# Nanobody edits against a Nocardia ANTAR domain-containing protein

The target was an ANTAR domain-containing protein from Nocardia, possibly a single domain of it.

Target sequence: MTIYANSRSMTSSVTVEWAWRAARSEPAWRLSWLPHHLTREQARAGMELAELLGRTDSVADNQEQARADALAGALGLTVQAALSVLHQRMYDRHPRD

Starting nanobody, numbered sequentially: QVQLQESGGGLVQAGGSLRLSCAASGSNASRYGFGWYRQAPGKQRELVAVILRRWTYQADSVKGRFTISRDNAKNTVYLQMDSLRPEDTAVYYCNAAPFGRDGPPYWGQGTQVTVSS

In silico complex, binder last:
Amino acid sequence: MTIYANSRSMTSSVTVEWAWRAARSEPAWRLSWLPHHLTREQARAGMELAELLGRTDSVADNQEQARADALAGALGLTVQAALSVLHQRMYDRHPRD
Amino acid sequence: QVQLQESGGGLVQAGGSLRLSCAASGSNASRYGFGWYRQAPGKQRELVAVILRRWTYQADSVKGRFTISRDNAKNTVYLQMDSLRPEDTAVYYCNAAPFGRDGPPYWGQGTQVTVSS
């Protein structure tokens, strides 16, 4: 188990990204790396995608690619768009200088 | 842990091509995501391209002209730059990030690319 979730938040042992419940009615959730409200299922998908793209021991086969595509699709994104956002966020946390 | 050596920069006429290389060494270099950034004088550093395993991204400003790739056998990341324009003039930086787990990225020294009209 790498995602730790309750009724108010989701955190991970694999990624620094996180999610939280920001509103009372759906879409009620926010995700640290996207700007809009999400359903709980979408927020979970965003957490899982950030973990998948962050795992260095993953096998890069068709199954992994298909799972990444499905998770990004649940968020209305391509994997490439998600990758650019997550990489920019890593840079913003650790700017050169 | 990870050391990066950039090469391939220089002076080129508009419409020309260059290939930048970022040679990575150190333990577990293959597990990192790699990015190319650029910074022109007086401007903020901007993301140009990213490669992670089988996924690639190129910024809209360079899409169709720049291609990022990786040679796993050589542990080297490339930025193929075609149809160069004067506005591509910048110092180009490679980085390697432990994408997913938070930690400081490793940076190359930067290589100057100058595109003359």

All structures and binding outcomes were computed, and none was tested by experiment.

## Trial 1

Val50Ile and Gly103Ser left predicted binding essentially unchanged, so the starting design remained the running best. In CDR2, Ile50 lay against target Leu83 and His87 just as valine had, suggesting room for the extra carbon. In CDR3, Ser103 gave up glycine's backbone hydrogen bond to target His94, although neighboring binder Pro104 gained contact with that histidine.

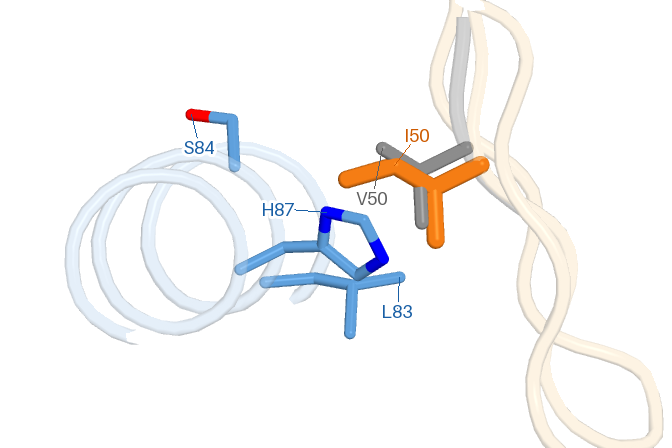
Val50Ile, with the old side chain gray, the new one orange, and target Leu83, Ser84 and His87 blue. These views use one predicted model apiece and draw its polar contacts as dashes; the text counts only contacts that most of the models share.

## Trial 2

Gly35Thr, Tyr57Gly, Ala97Lys and Phe99Trp produced a large predicted loss. Binder Tyr57 had touched target Ser84, Ala97 had met target Met90, and Phe99 had nestled among target Leu53, Leu83, Leu86 and His87. The variant could not be placed reliably. Added bulk and charge may have disrupted this mostly nonpolar patch, but no edit was isolated.

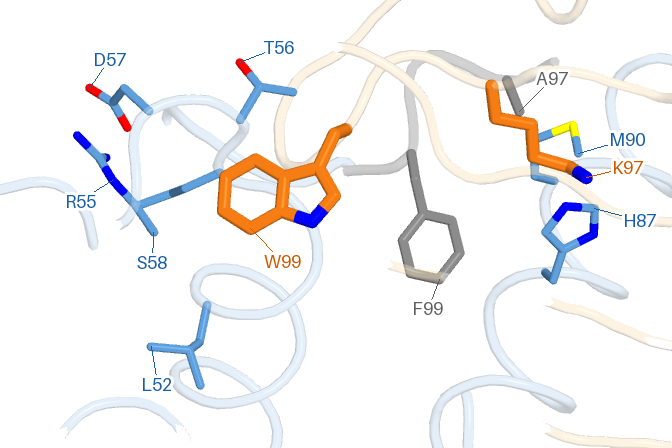
Phe99Trp and Ala97Lys, overlaid on the earlier design's pose, with target Arg55, Thr56, His87 and Met90.

## Trial 3

The CDR3 edits Gly100Ser and Pro105Val were predicted to strengthen binding and were carried forward. Ser100 kept glycine's backbone pairing with target Val16, added hydrogen bonds to target Thr15 and the Ala50 backbone, and rested against target Ala50 and Leu86. Val105 retained proline's contacts with target Met90 and His94. The new bonds suggested a benefit from the small polar serine, although valine might also have helped by relaxing the loop.

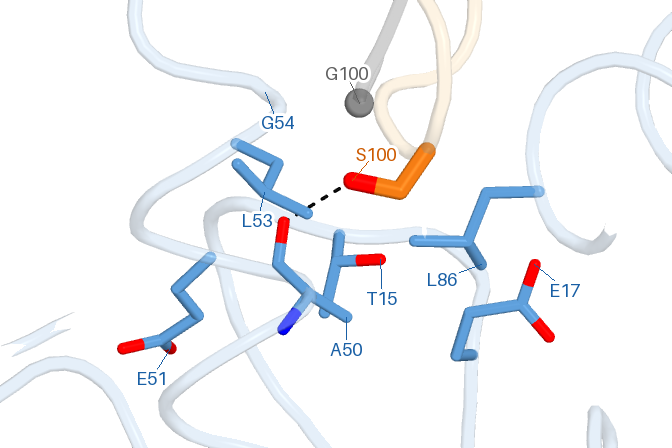
Gly100Ser with target Thr15, Ala50 and Leu86.

## Trial 4

A large predicted loss followed Ala29Ile and Leu52Lys. Ala29 in CDR1 had made no consistent contact, whereas Leu52 in CDR2 had lain against target Leu53 and Leu83. Placing a charge beside those leucines was plausibly costly, but the variant's binding mode was too uncertain to confirm this.

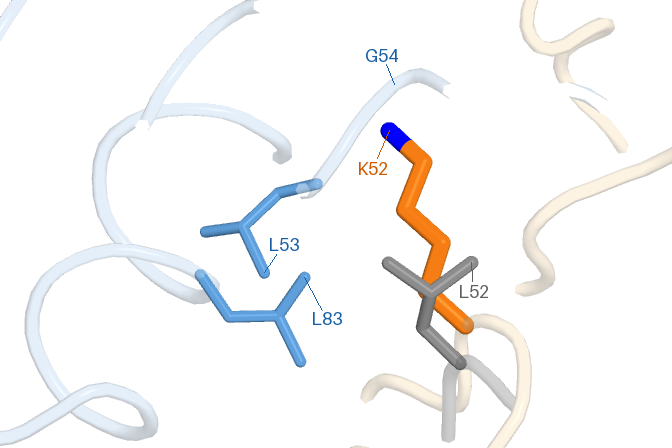
Leu52Lys with target Leu53, Gly54 and Leu83.

## Trial 5

Pro98Arg and Phe99Tyr, both in CDR3, gave a predicted gain and a new running best. In the preceding design, Phe99 had contacted target Leu83 and His87, with a backbone hydrogen bond to target Arg93. Tyr99 hydrogen-bonded to His87 instead and also reached target Leu53, Leu86 and Met90. Arg98 only grazed Met90, against which proline had rested. A ring bearing a hydroxyl appeared to suit this mixture of leucines and histidine, though the two edits were not separated.

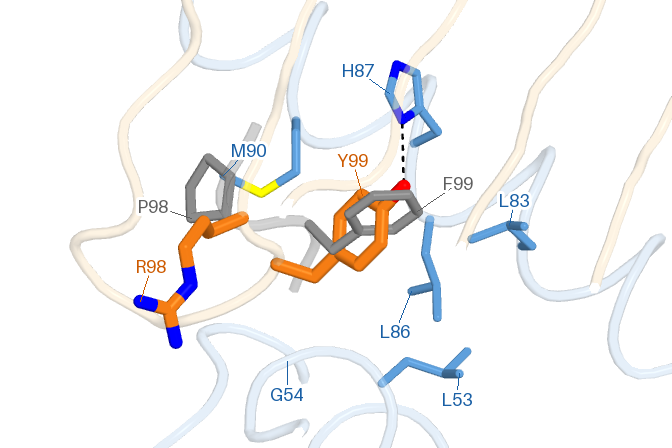
Phe99Tyr and Pro98Arg with target Leu53, Leu83, Leu86, His87 and Met90.

## Trial 6

Gly33Asn and Leu52Ile were predicted to weaken binding greatly. Gly33 in CDR1 had only brushed target His87, while binder Leu52 had contacted target Leu53 and Leu83. No dependable complex emerged. Isoleucine is as nonpolar as leucine but branches nearer the backbone, so its shape, or crowding from asparagine, may have been responsible.

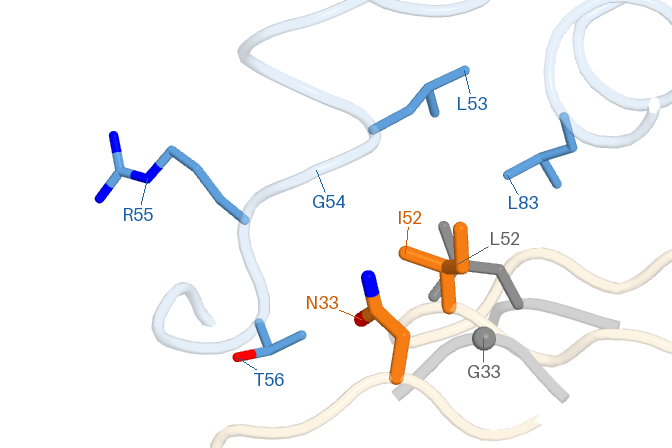
Leu52Ile and Gly33Asn with target Leu53, Gly54 and Leu83.

## Trial 7

With Phe34Asp and Tyr99Pro, the outcome was a predicted loss. Pro99 still touched target Leu83, Leu86 and His87, but lacked tyrosine's hydrogen bond to His87 and its reach to target Leu53 and Met90. Position 34 in CDR1 scarcely met the target in either form, so any cost of aspartate probably arose within the nanobody's fold.

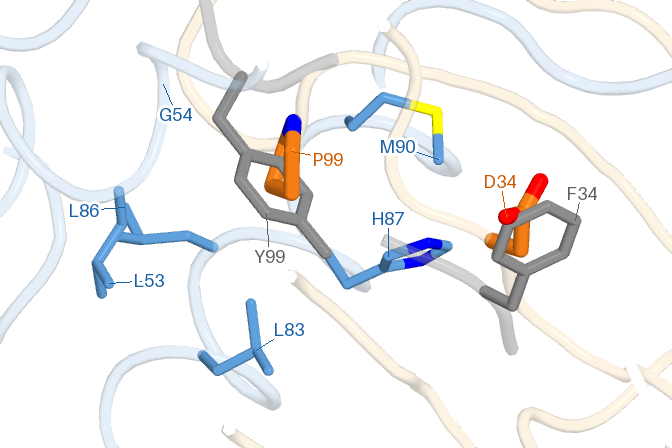
Tyr99Pro and Phe34Asp with target Leu53, Leu83, Leu86, His87 and Met90.

## Trial 8

Arg31Gln, Phe34Leu, Gly35Glu and Tyr57Phe together brought a large predicted loss. Arg31 in CDR1 had hydrogen-bonded to the target Thr56 backbone, and Tyr57 in CDR2 had leaned on target Gln80 and Ser84. Binder positions 34 and 35 had made only glancing contact with target His87. Glutamate may have fitted poorly in place of glycine, but without a reliable complex the cause remained open.

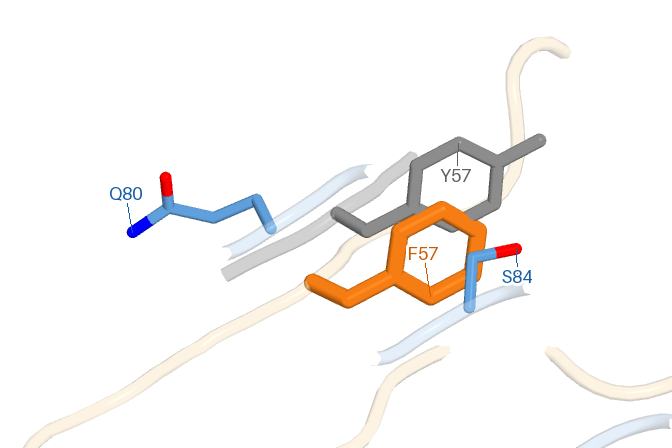
Tyr57Phe with target Gln80 and Ser84.

## Trial 9

The CDR2 pair Arg53Glu and Trp55Val was predicted to weaken binding sharply. Arg53 had formed a salt bridge with target Glu64 and a hydrogen bond to the target Asp57 backbone. Trp55 had spanned target Leu53, Gln65, Ala68, Val79 and Gln80. The variant's position was unresolved, but reversing a charge near acidic residues and removing a broad ring were both plausible costs.

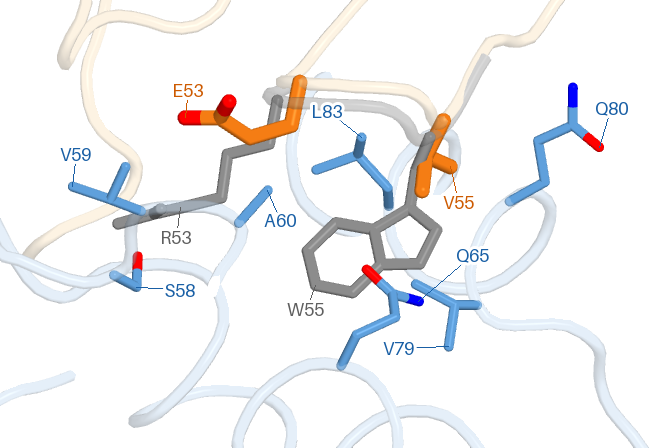
Trp55Val and Arg53Glu with target Ala60, Gln65, Val79 and Gln80.

## Trial 10

Gly33Ala, Arg98Ser, Gly103Ala and Val105Glu yielded a predicted gain, and all four entered the running best. Ala33 and Ser98 made only marginal contacts, Ala103 made no steady one, and Glu105 kept target Met90 while losing His94. These local changes did not explain the outcome. Elsewhere, binder Trp55 gained a hydrogen bond to target Asp69 and framework Leu47 met target His87, suggesting that the nanobody sat a little differently.

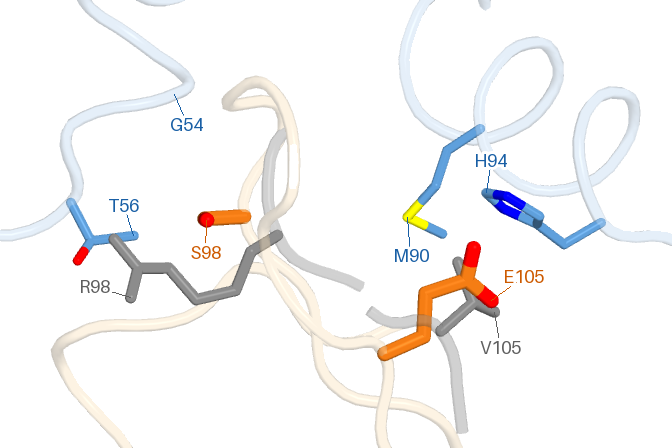
Val105Glu and Arg98Ser with target Gly54, Thr56, Met90 and His94.

## Trial 11

Arg31Ser, Leu52Lys, Arg54Gln and Ser100Asp were predicted to weaken binding. Two salt bridges disappeared, from binder Arg31 to target Asp57 and from binder Arg54 to target Asp69. Asp100 loosened serine's contact with target Val14. Lys52 was accommodated here, touching target Leu53 and Leu83 and bonding to the target Arg55 backbone. Lost charge pairing therefore offered one likely explanation.

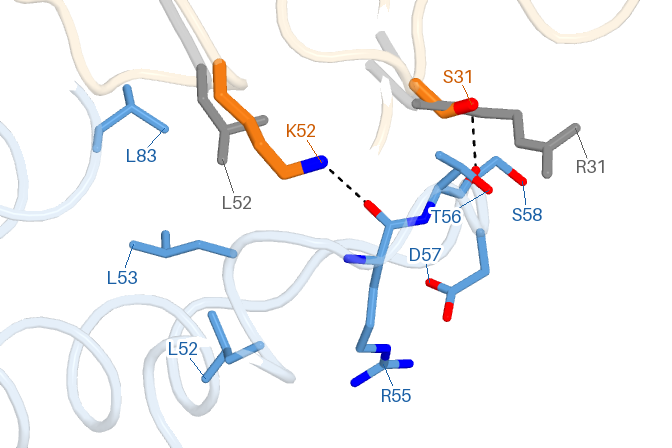
Arg31Ser and Leu52Lys with target Leu53, Arg55, Thr56, Asp57 and Leu83.

## Trial 12

The binder edits Val50Leu, Trp55Asn, Thr56Ala and Glu105Val led to a large predicted loss. Trp55 had covered target Gln65, Ala68, Asp69, Val79 and Gln80, whereas asparagine only touched Val79 and hydrogen-bonded to Gln65. Leu50 added contact with target Leu83, Val105 regained target His94, and binder position 56 stayed peripheral. As in trial 9, removal of the tryptophan ring was a leading suspect.

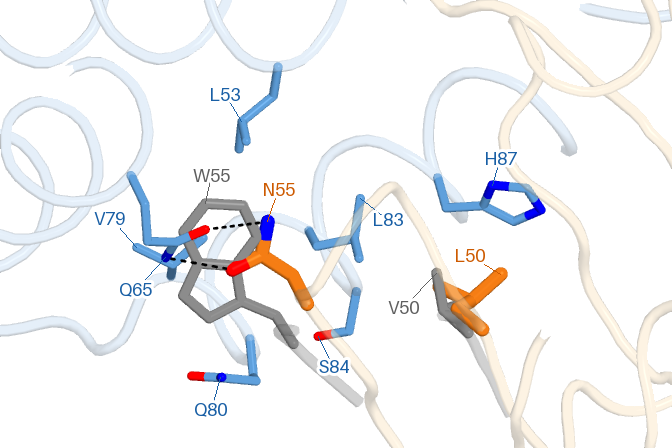
Trp55Asn and Val50Leu with target Gln65, Val79, Leu83 and His87.

## Trial 13

A predicted loss accompanied Phe34Lys and Arg101Lys. In CDR3, Lys101 preserved arginine's hydrogen bonds to the backbone of target Ser12 and Val14, but not Thr15, perhaps because lysine lacks arginine's spread of donor groups. Lys34 remained at the margin of target His87 and, like aspartate earlier, may have disturbed the binder's fold.

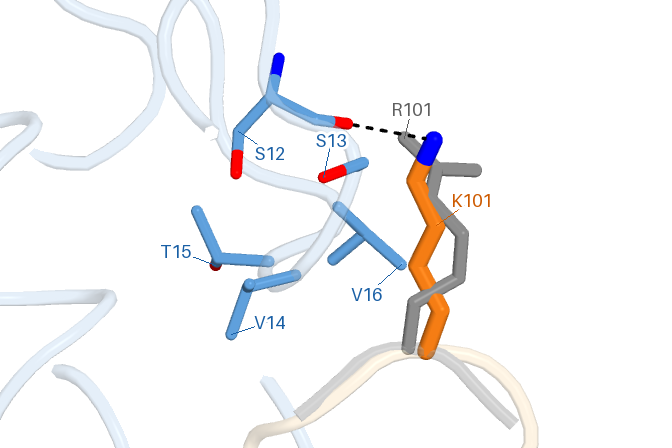
Arg101Lys with the target segment from Ser12 to Val16.

## Trial 14

Tyr57Pro and Tyr99Phe were predicted to weaken binding substantially. Phe99 kept all of tyrosine's packing partners but lost the hydrogen bond to target His87, consistent with a useful role for the hydroxyl. Pro57 touched target Gln80 and Leu83 as well as Ser84, yet its constrained backbone may have distorted CDR2, where Trp55 lost its bond to target Asp69.

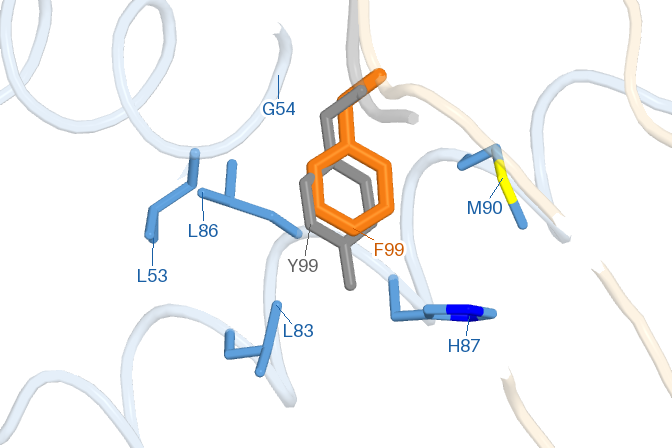
Tyr99Phe with target Leu53, Leu83, Leu86, His87 and Met90.

## Trial 15

For Arg53Gly and Ser100Asp, the predicted loss was large. Arg53 had lain along target Val59, Ala60 and Gln65, while glycine barely reached Val59. Since this arginine had no salt bridge in the running best, its value may have included simple surface coverage. Asp100 again made only faint contact with target Val14 and could have shared the cost.

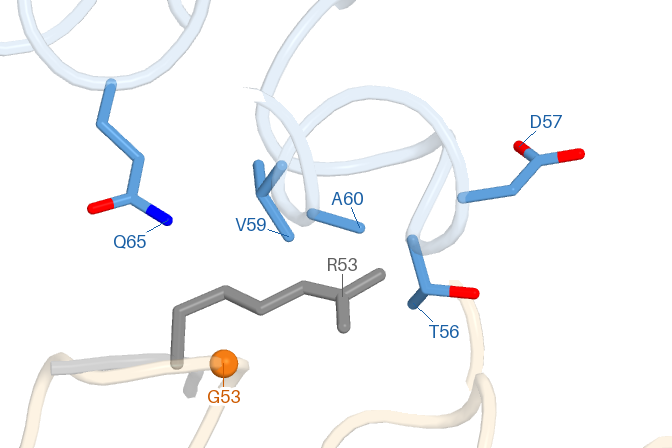
Arg53Gly with target Val59, Ala60 and Gln65.

## Trial 16

Leu52Tyr and Arg101Trp resulted in a large predicted loss. Trp101 retained backbone pairing with target Val14 but lost arginine's bonds to the backbone of target Ser12 and Thr15. Tyr52 kept contact with target Leu83 and gained bonds to the backbone of target Leu53 and Arg55. These apparently did not compensate, and its bulk may have carried a cost of its own.

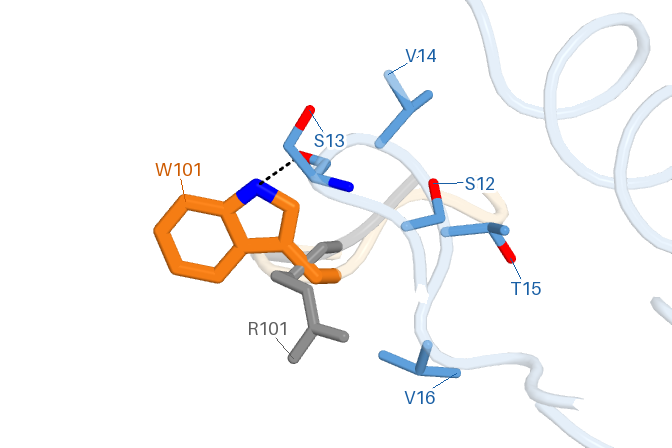
Arg101Trp with the target segment from Ser12 to Val16.

## The overall best design and the target's preferences

The overall best came from trial 10 and showed a large predicted gain over the start. It carried Gly33Ala, Pro98Ser, Phe99Tyr, Gly100Ser, Gly103Ala and Pro105Glu.

Final sequence: QVQLQESGGGLVQAGGSLRLSCAASGSNASRYAFGWYRQAPGKQRELVAVILRRWTYQADSVKGRFTISRDNAKNTVYLQMDSLRPEDTAVYYCNAASYSRDAPEYWGQGTQVTVSS

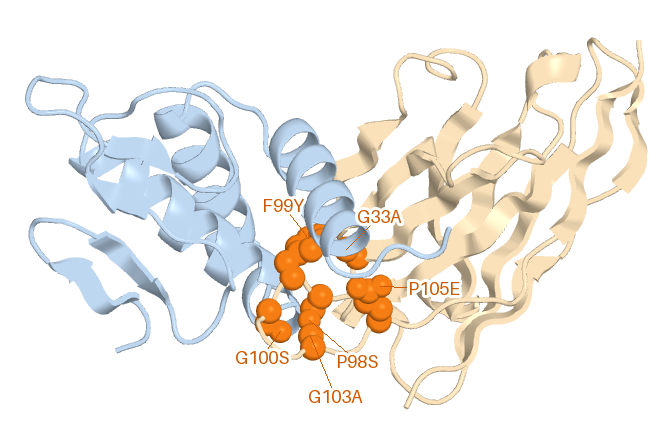
The final complex, with the target pale blue, the binder pale orange, and side chains differing from the start as orange spheres.

Because edits always came in groups, preferences at single positions remained inferences. In CDR3, the predictions favored tyrosine at 99 against the target's leucine patch and His87, a small polar serine at 100, and arginine at 101 to bond with the target backbone around Val14. In CDR2, they favored leucine at 52, a long arginine at 53 and a broad tryptophan at 55. Binder Arg31 and Arg54 complemented target Asp57 and Asp69, while the unedited framework residues Tyr37, Arg45 and Trp107 covered the surface around target Tyr91 and Arg96.

The predictions disfavored variants that removed the CDR arginines at 31, 53, 54 or 101, shrank Trp55, or replaced binder Leu52, Tyr57 or Tyr99. They also argued against aspartate at binder position 100, charge at 34 and added bulk at 35.